Client: The target is prephenate dehydratase from Pseudomonadota: MNVALMDGPKDQHSENITDSYDWVRKVHTLGPAGTNCEKAALKWAALKCKKAELALHESMERAAEQVAACGCSVLLSVVAYPQLHSIIYEHIAQLGLLDVFIMKTDDMVLASVSGQMPTLCQTHPAPEKLLPAQMQRIYAASNAHAAAEVMAGRGDGCITTLAAAEQHGLKVVQTFGQVPMGFTIHGPLKHARCRDIDFEASDHKRSIPQ
The starting design is a 73-residue minibinder: NSKRKILRKEVDEVERELNEFLRRNPGKIDPDRERYLRRMMEWLRENVDDPDIPPDEFMDVVDGFREKLRELQ

Predicted complex (target, then binder):
């Protein structure tokens, strides 16, 4: 009596629900090598679009510009990127959200040149609350940039990833552990699959709580 | 477990394939392409034992990497 469960709805026209990323040739994201963004991009490409290669950029904004100019690539971003909303709306006519996933990131650390508690720290705004409230800080464009700026002599410590600290030879003062983080994939609207939202049809005539 | 032992063996084999390809083709591929291949090989080694990646999905990644190497031949 399970004939209905054996009904071939799963076997007919399954191509209509395919989540194919075979068209993707590049995954663009924030560099440098060894960062959470690179690791997330490698994981996504490995599992979802095996032909794609990575391109790393000095900023997420530059990565987004390359994707908006190309019909065969995607942007990998991180939900904690402070200006992600600006990127989304700047490219709203060319790019749409294609995928979202969670990945554990590298340990976040407080690192310093000396290995002692620093007095002036580089930090990206997203993890800045890992510093004591009274700690003097300089804002960096990324966790990797925070470590690089310390190596350039601007400040004596940073909040960064363990990987970035090790890459630059900075000494770990404190460990904060891995943080599960959301990552997003943005790409050409023509590759969007199914959409459930129609702004004009629903916003003006329905009781949407304000 | 036996599925992870198989995966580790496959990672070893694809690493040998990559090293032989690079040995036979010194300086003949784009440096960015070579860096990507090496980063992907590192990813395979770092993740072969990751319990959050089902073994069958991991094997698909290995097979895809082999296809990339064949396409460069």
């Amino acid at each position: 009596m399970n004939v209905a469960l054996m009904d071939g709805p799963k076997d007919q026209h399954s191509e209509n629900i395919t989540d194919s990323y075979d068209w993707v040739r590049k995954v663009h994201t924030l560099g440098p090598a060894g960062t959470n963004c690179e690791k997330a991009a490698l994981k996504w490409a490995a599992l979802k679009c095996k032909k794609a290669e990575l391109a790393l950029h000095e900023s997420m904004e530059r990565a987004a510009e390359q994707v908006a100019a190309c019909g065969c690539s995607v942007l990998l971003s991180v939900v904690a990127y402070p200006q992600l909303h600006s990127i989304i709306y700047e490219h709203i006519a060319q790019l749409g959200l294609l995928d979202v996933f969670i990945m554990k990131t590298d340990d976040m650390v407080l690192a310093s040149v000396s290995g002692q508690m620093p007095t002036l720290c580089q930090t990206h705004p997203a993890p800045e609350k890992l510093l004591p409230a009274q700690m003097q800080r300089i804002y960096a464009a990324s966790n990797a940039h925070a470590a690089a700026e310390v190596m350039a002599g601007r400040g004596d410590g940073c909040i960064t990833t363990l990987a970035a600290a090790e890459q630059h030879g900075l000494k770990v003062v404190q460990t904060f552990g891995q943080v599960p983080m959301g990552f997003t994939i943005h790409g050409p609207l023509k590759h969007a699959r199914c959409r459930d939202i129609d702004f004009e049809a629903s916003d003006h005539k329905r009781s949407i709580p304000q | 477990n036996s599925k992870r032992k198989i995966l580790r063996k496959e990672v070893d084999e694809v690493e040998r394939e990559l090293n032989e390809f690079l040995r036979r083709n010194p300086g003949k591929i784009d440096p960015d392409r070579e860096r990507y291949l090496r980063r992907m090989m590192e990813w395979l080694r770092e993740n072969v034992d990751d319990p959050d990646i089902p073994p069958d999905e991991f094997m698909d990644v290995v097979d895809g990497f082999r296809e990339k190497l064949r396409e460069l031949q």
How does it sit?

Consultant: All structures and binding outcomes here are predictions from modeled complexes, not measurements. The binder's second and third helices lie against a target helix and the loop and strand that follow it.

On binder helix 2, R33 and R39 form salt bridges with target E53 and E38, respectively. Binder Y36 rests against target L42, E53 and L54 and hydrogen-bonds to the A52 backbone. Binder M40 meets target A46, and binder W43 covers target K43 and A46.

On helix 3, V61 sits against target A46 and L47. Binder K68 hydrogen-bonds to the target backbone at K50 and A52 and lies along K51, which forms a salt bridge with binder E71.

Client: What is the expected outcome of binder substitutions M40I and E71Y?

Consultant: Probably greatly diminished binding. No reliable placement emerges for this candidate. Isoleucine puts a branched side chain where methionine met target A46, and tyrosine removes the charge that paired with target K51. Either could be responsible.

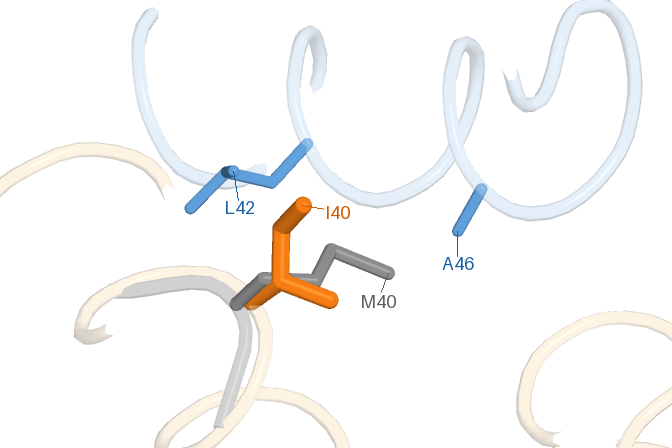
M40I laid onto the earlier pose, with the old side chain gray, the new one orange, and target L42 and A46 blue. Here and below, any dashes link polar atoms that lie close in one sampled model; the discussion ignores those that don't recur across predictions.

Client: Does the R39K, I53W, V61L variant hold on as well as before?

Consultant: No, it is predicted to hold far less well, with no dependable bound arrangement. Lysine shortens the side chain that reached target E38. Tryptophan enlarges a loop residue that only grazed target L47, and leucine adds bulk beside target A46 and L47. This candidate cannot separate those effects.

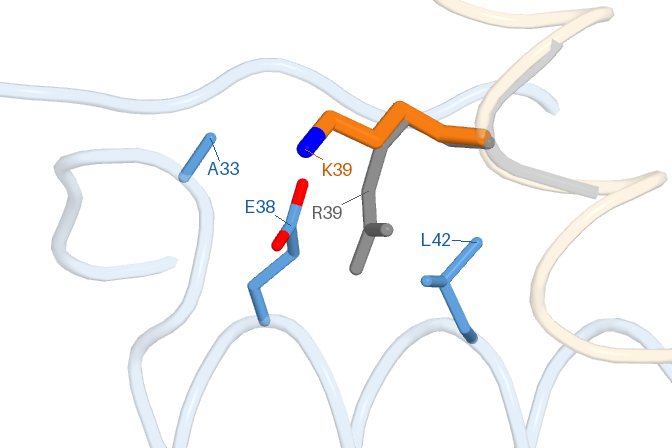
R39K laid onto the earlier pose, with target A33, E38 and L42.

Client: Which binds more tightly, the parent sequence or the R39K, W43P, V61W variant?

Consultant: The parent sequence, by a wide predicted margin. The variant's position is uncertain. Proline removes the ring covering target K43 and A46 and may disrupt helix 2, while tryptophan may crowd the space valine occupied. No single substitution can be blamed.

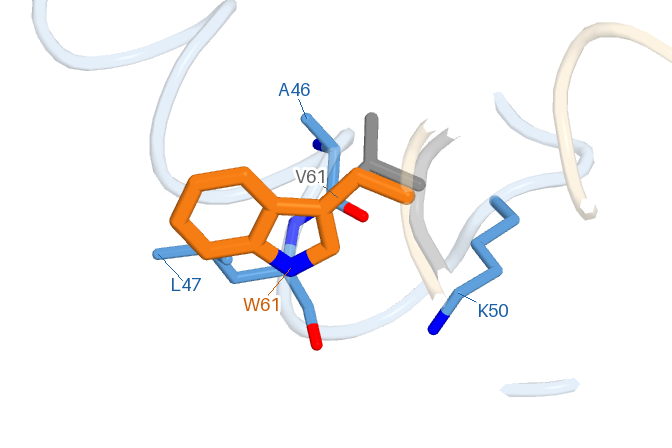
V61W laid onto the earlier pose, with target A46, L47 and K50.

Client: Would V61Y alone make a stronger or weaker candidate?

Consultant: Much weaker, the prediction suggests. Valine fitted against target A46 and L47, whereas tyrosine yields no trustworthy complex. The helices probably approach too closely here to admit a ring.

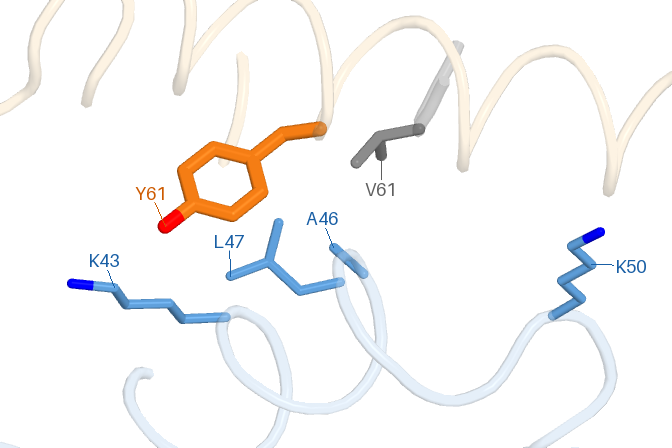
V61Y with target K43, A46, L47 and K50.

Client: What outcome is expected from Y36F?

Consultant: Probably improved binding. Phenylalanine keeps the ring against target L42, E53 and L54 but gives up the hydrogen bond to the A52 backbone. This leucine-lined patch may suit a nonpolar ring better, since burying a hydroxyl can cost more than its bond repays. Y36F joins the parent sequence.

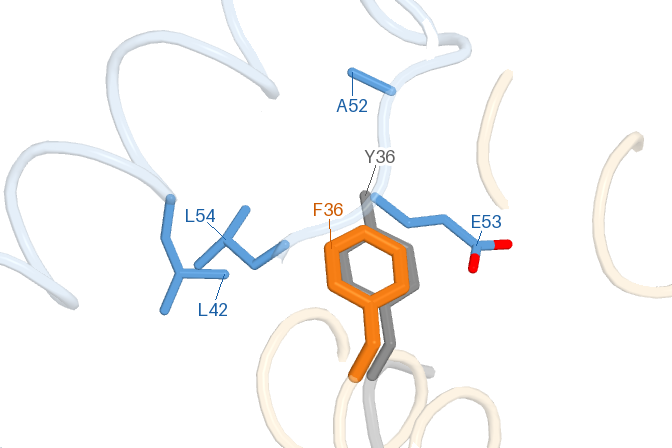
Y36F with target L42, A52, E53 and L54.

Client: With R33K added, does it hold on as well?

Consultant: No, its modeled hold is weaker. Lysine retains the salt bridge to target E53 but loses arginine's packing against that residue. Binder K68 also loses its hydrogen bond to the target K50 backbone. Both losses may contribute.

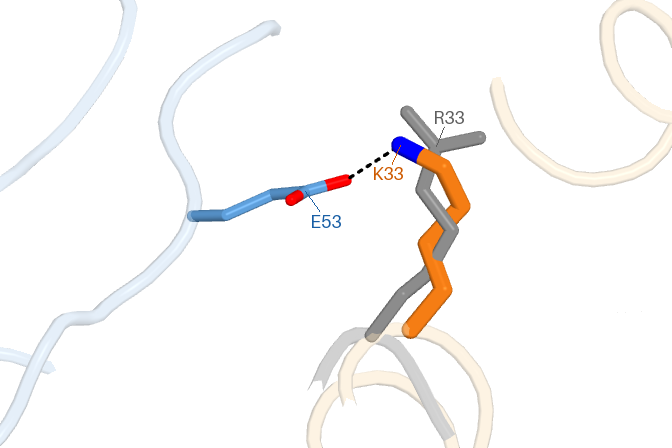
R33K with target E53.

Client: Compare R33V plus F36L with the parent sequence: which binds more tightly?

Consultant: The parent sequence is predicted to, by far. The variant finds no convincing seat. Valine cannot form a salt bridge with target E53, and leucine offers target L42 and L54 less surface than the ring did, so both may loosen the grip near the strand.

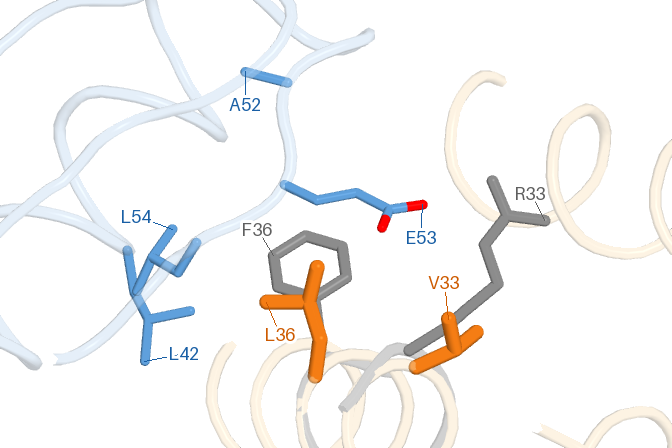
F36L and R33V laid onto the earlier pose, with target L42, A52, E53 and L54.

Client: Would M40F be a stronger or weaker candidate?

Consultant: Neither; its computed binding seems equivalent. Phenylalanine meets target A46 as methionine did, while binder R39 shifts its packing from target L42 to E38. The ring appears tolerated, but the parent sequence stays unchanged.

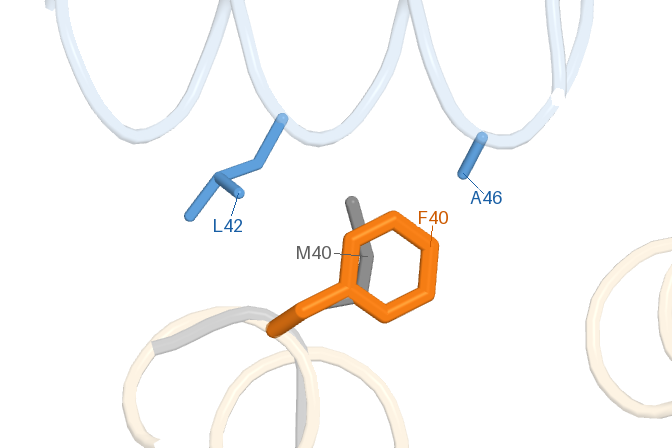
M40F, with the old binder laid onto the new pose, beside target L42 and A46.

Client: What should we expect from M40F together with K68R?

Consultant: Probably improved binding. Binder F40 now reaches target L42 as well as A46. In the parent sequence, K68 hydrogen-bonds to the target backbone at K50 and K51; R68 bonds at K50 and A52 and lies along K51.

Since M40F alone is neutral, the gain points to arginine, perhaps in cooperation with the ring. Its broad guanidinium group suits the backbone carbonyls of a loop. Both substitutions carry forward.

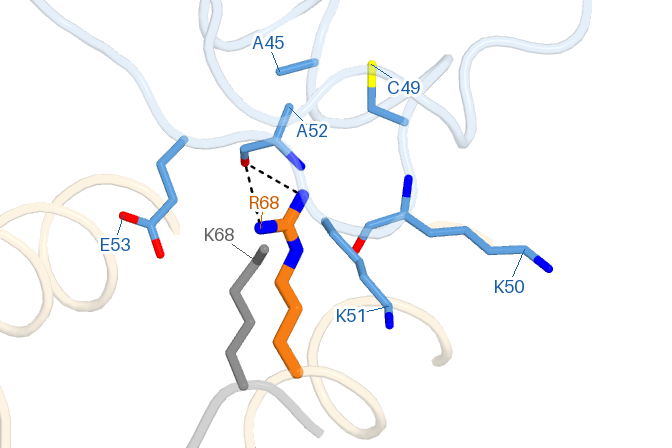
K68R with target A45, C49, K50, K51, A52 and E53.

Client: Does a V61L variant still hold on as well?

Consultant: No, it is expected to hold far less well. Valine's fit against target A46 and L47 gives way to an unresolved placement. Leucine is also hydrophobic and only slightly larger, which suggests a strict limit on size or shape.

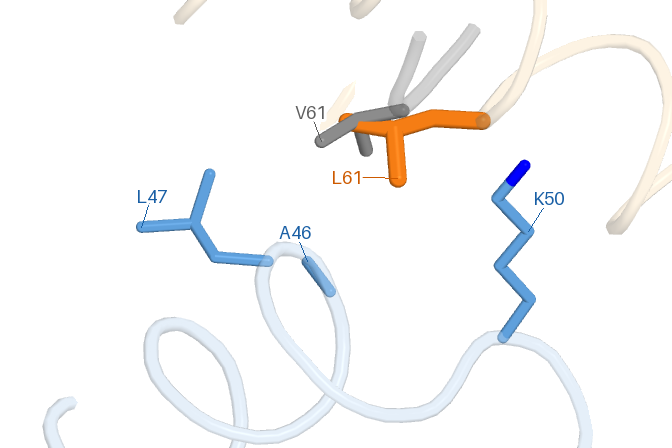
V61L with target A46, L47 and K50.

Client: Which binds more tightly, R68Q or the parent sequence?

Consultant: The parent sequence, by a large computed margin. Glutamine only brushes target K50 and K51, and arginine's backbone hydrogen bonds disappear. The shorter, neutral side chain apparently cannot secure the loop, and a new salt bridge from binder E67 to target K51 does not compensate.

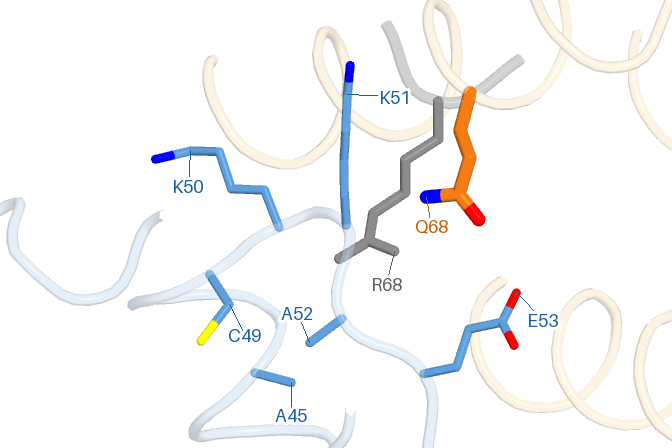
R68Q with target A45, C49, K50, K51, A52 and E53.

Client: Would R33K, V61A and E71D together be stronger or weaker?

Consultant: Stronger, according to the prediction. Binder K33 and D71 preserve the salt bridges to target E53 and K51, respectively. Binder A61 keeps contact with target A46, though both it and binder E57 lose their packing against target L47. Binder R68 gains a hydrogen bond to the target A45 backbone.

Alanine may let helix 3 settle closer, but no candidate isolates that effect, and R33K alone was unfavorable earlier. All three enter the parent sequence.

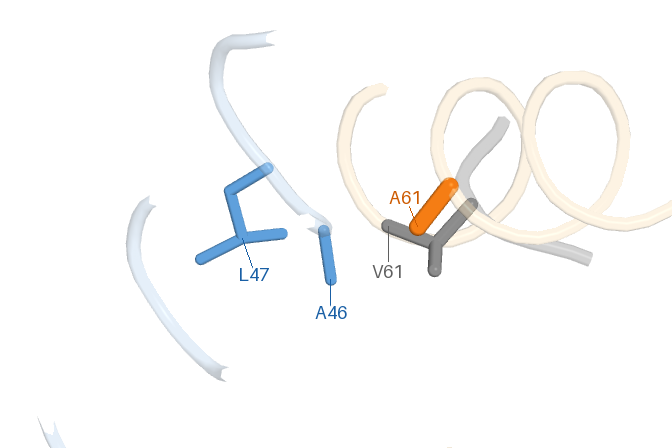
V61A with target A46 and L47.

Client: What is the expected outcome of F40V?

Consultant: Probably greatly diminished binding. The ring spanned target L42 and A46, whereas valine makes no lasting contact, presumably leaving a gap. Binder R68 loses its bond to target A45, although binder E57 regains contact with target L47.

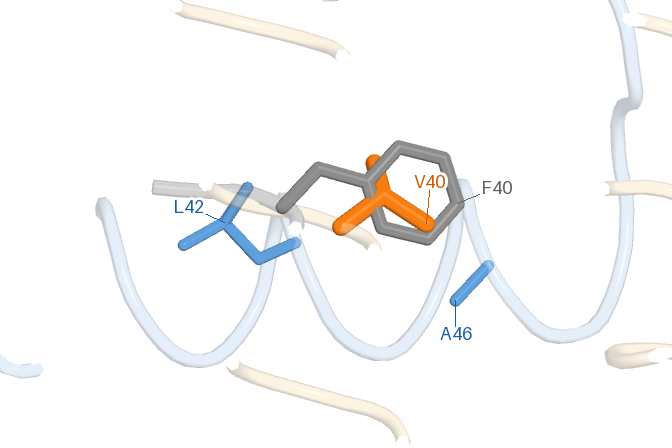
F40V with target L42 and A46.

Client: Does the F40R, R68L variant hold on as well as before?

Consultant: No, it is predicted to hold less well. Binder L68 still lies against target K51, but its side chain cannot hydrogen-bond to the backbone. Binder R40 loses target L42, keeps A46 and bonds to the K50 backbone. The binder shifts, bringing its F36 against target A52. R40 may partly replace the lost grip on the loop, though the two effects remain entangled.

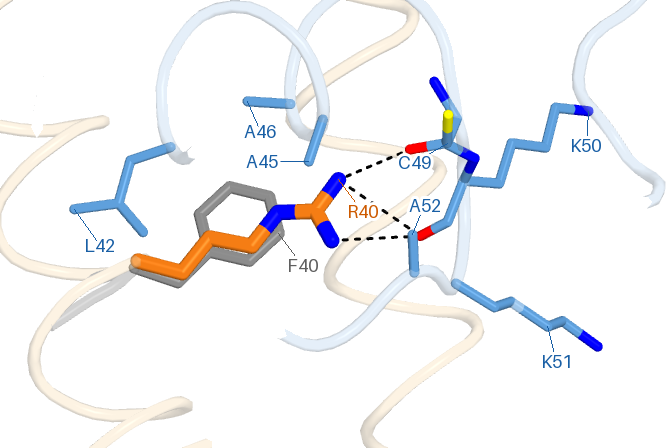
F40R with target L42, A45, A46, C49, K50, K51 and A52.

Client: Compare F40N with the parent sequence: which binds more tightly?

Consultant: The parent sequence, with far tighter predicted binding. Asparagine merely skims target L42 and A46, and is probably too short and polar to replace the ring. Binder R68 also trades its backbone bond at target A45 for one at K51.

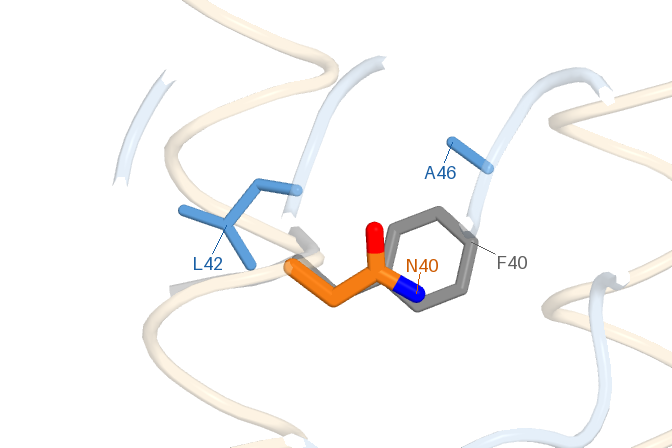
F40N with target L42 and A46.

Client: Which design comes out best overall?

Consultant: The one carrying R33K, Y36F, M40F, V61A, K68R and E71D. Its predicted binding is far better than the starting design's, and its interface is modeled with confidence. Its sequence is: NSKRKILRKEVDEVERELNEFLRRNPGKIDPDKERFLRRFMEWLRENVDDPDIPPDEFMDAVDGFRERLRDLQ

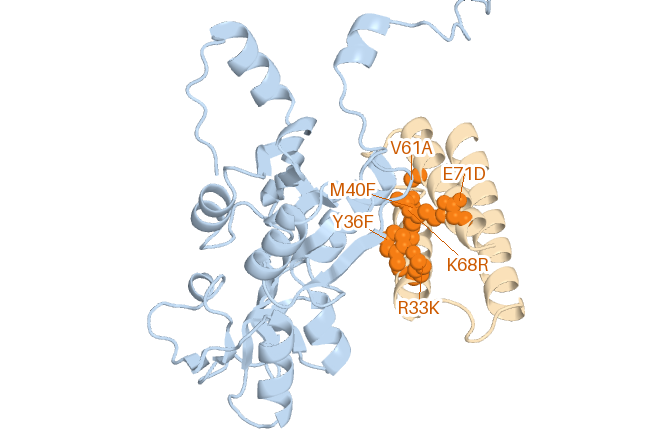
The final complex, with the target pale blue, the binder pale orange, and side chains that differ from the start as orange spheres.

Client: What does this target want from a binder?

Consultant: The predictions favor an aromatic face on binder helix 2: F36 against target L42, E53 and L54, F40 across target L42 and A46, and W43 over target L42, K43, A46 and L47. Methionine also serves at binder position 40 in an earlier background, and W43 is never changed alone.

On helix 3, they favor a small residue at 61, alanine or valine, facing target A46, and arginine at 68 to engage the target backbone at A45, K50 and A52. Complementary charges surround this core, with binder K33, R39 and D71 pairing with target E53, E38 and K51, respectively.

They disfavor leucine or larger side chains at binder position 61, short ones such as valine or asparagine at 40, and replacements at 68 that give up the backbone hydrogen bonds.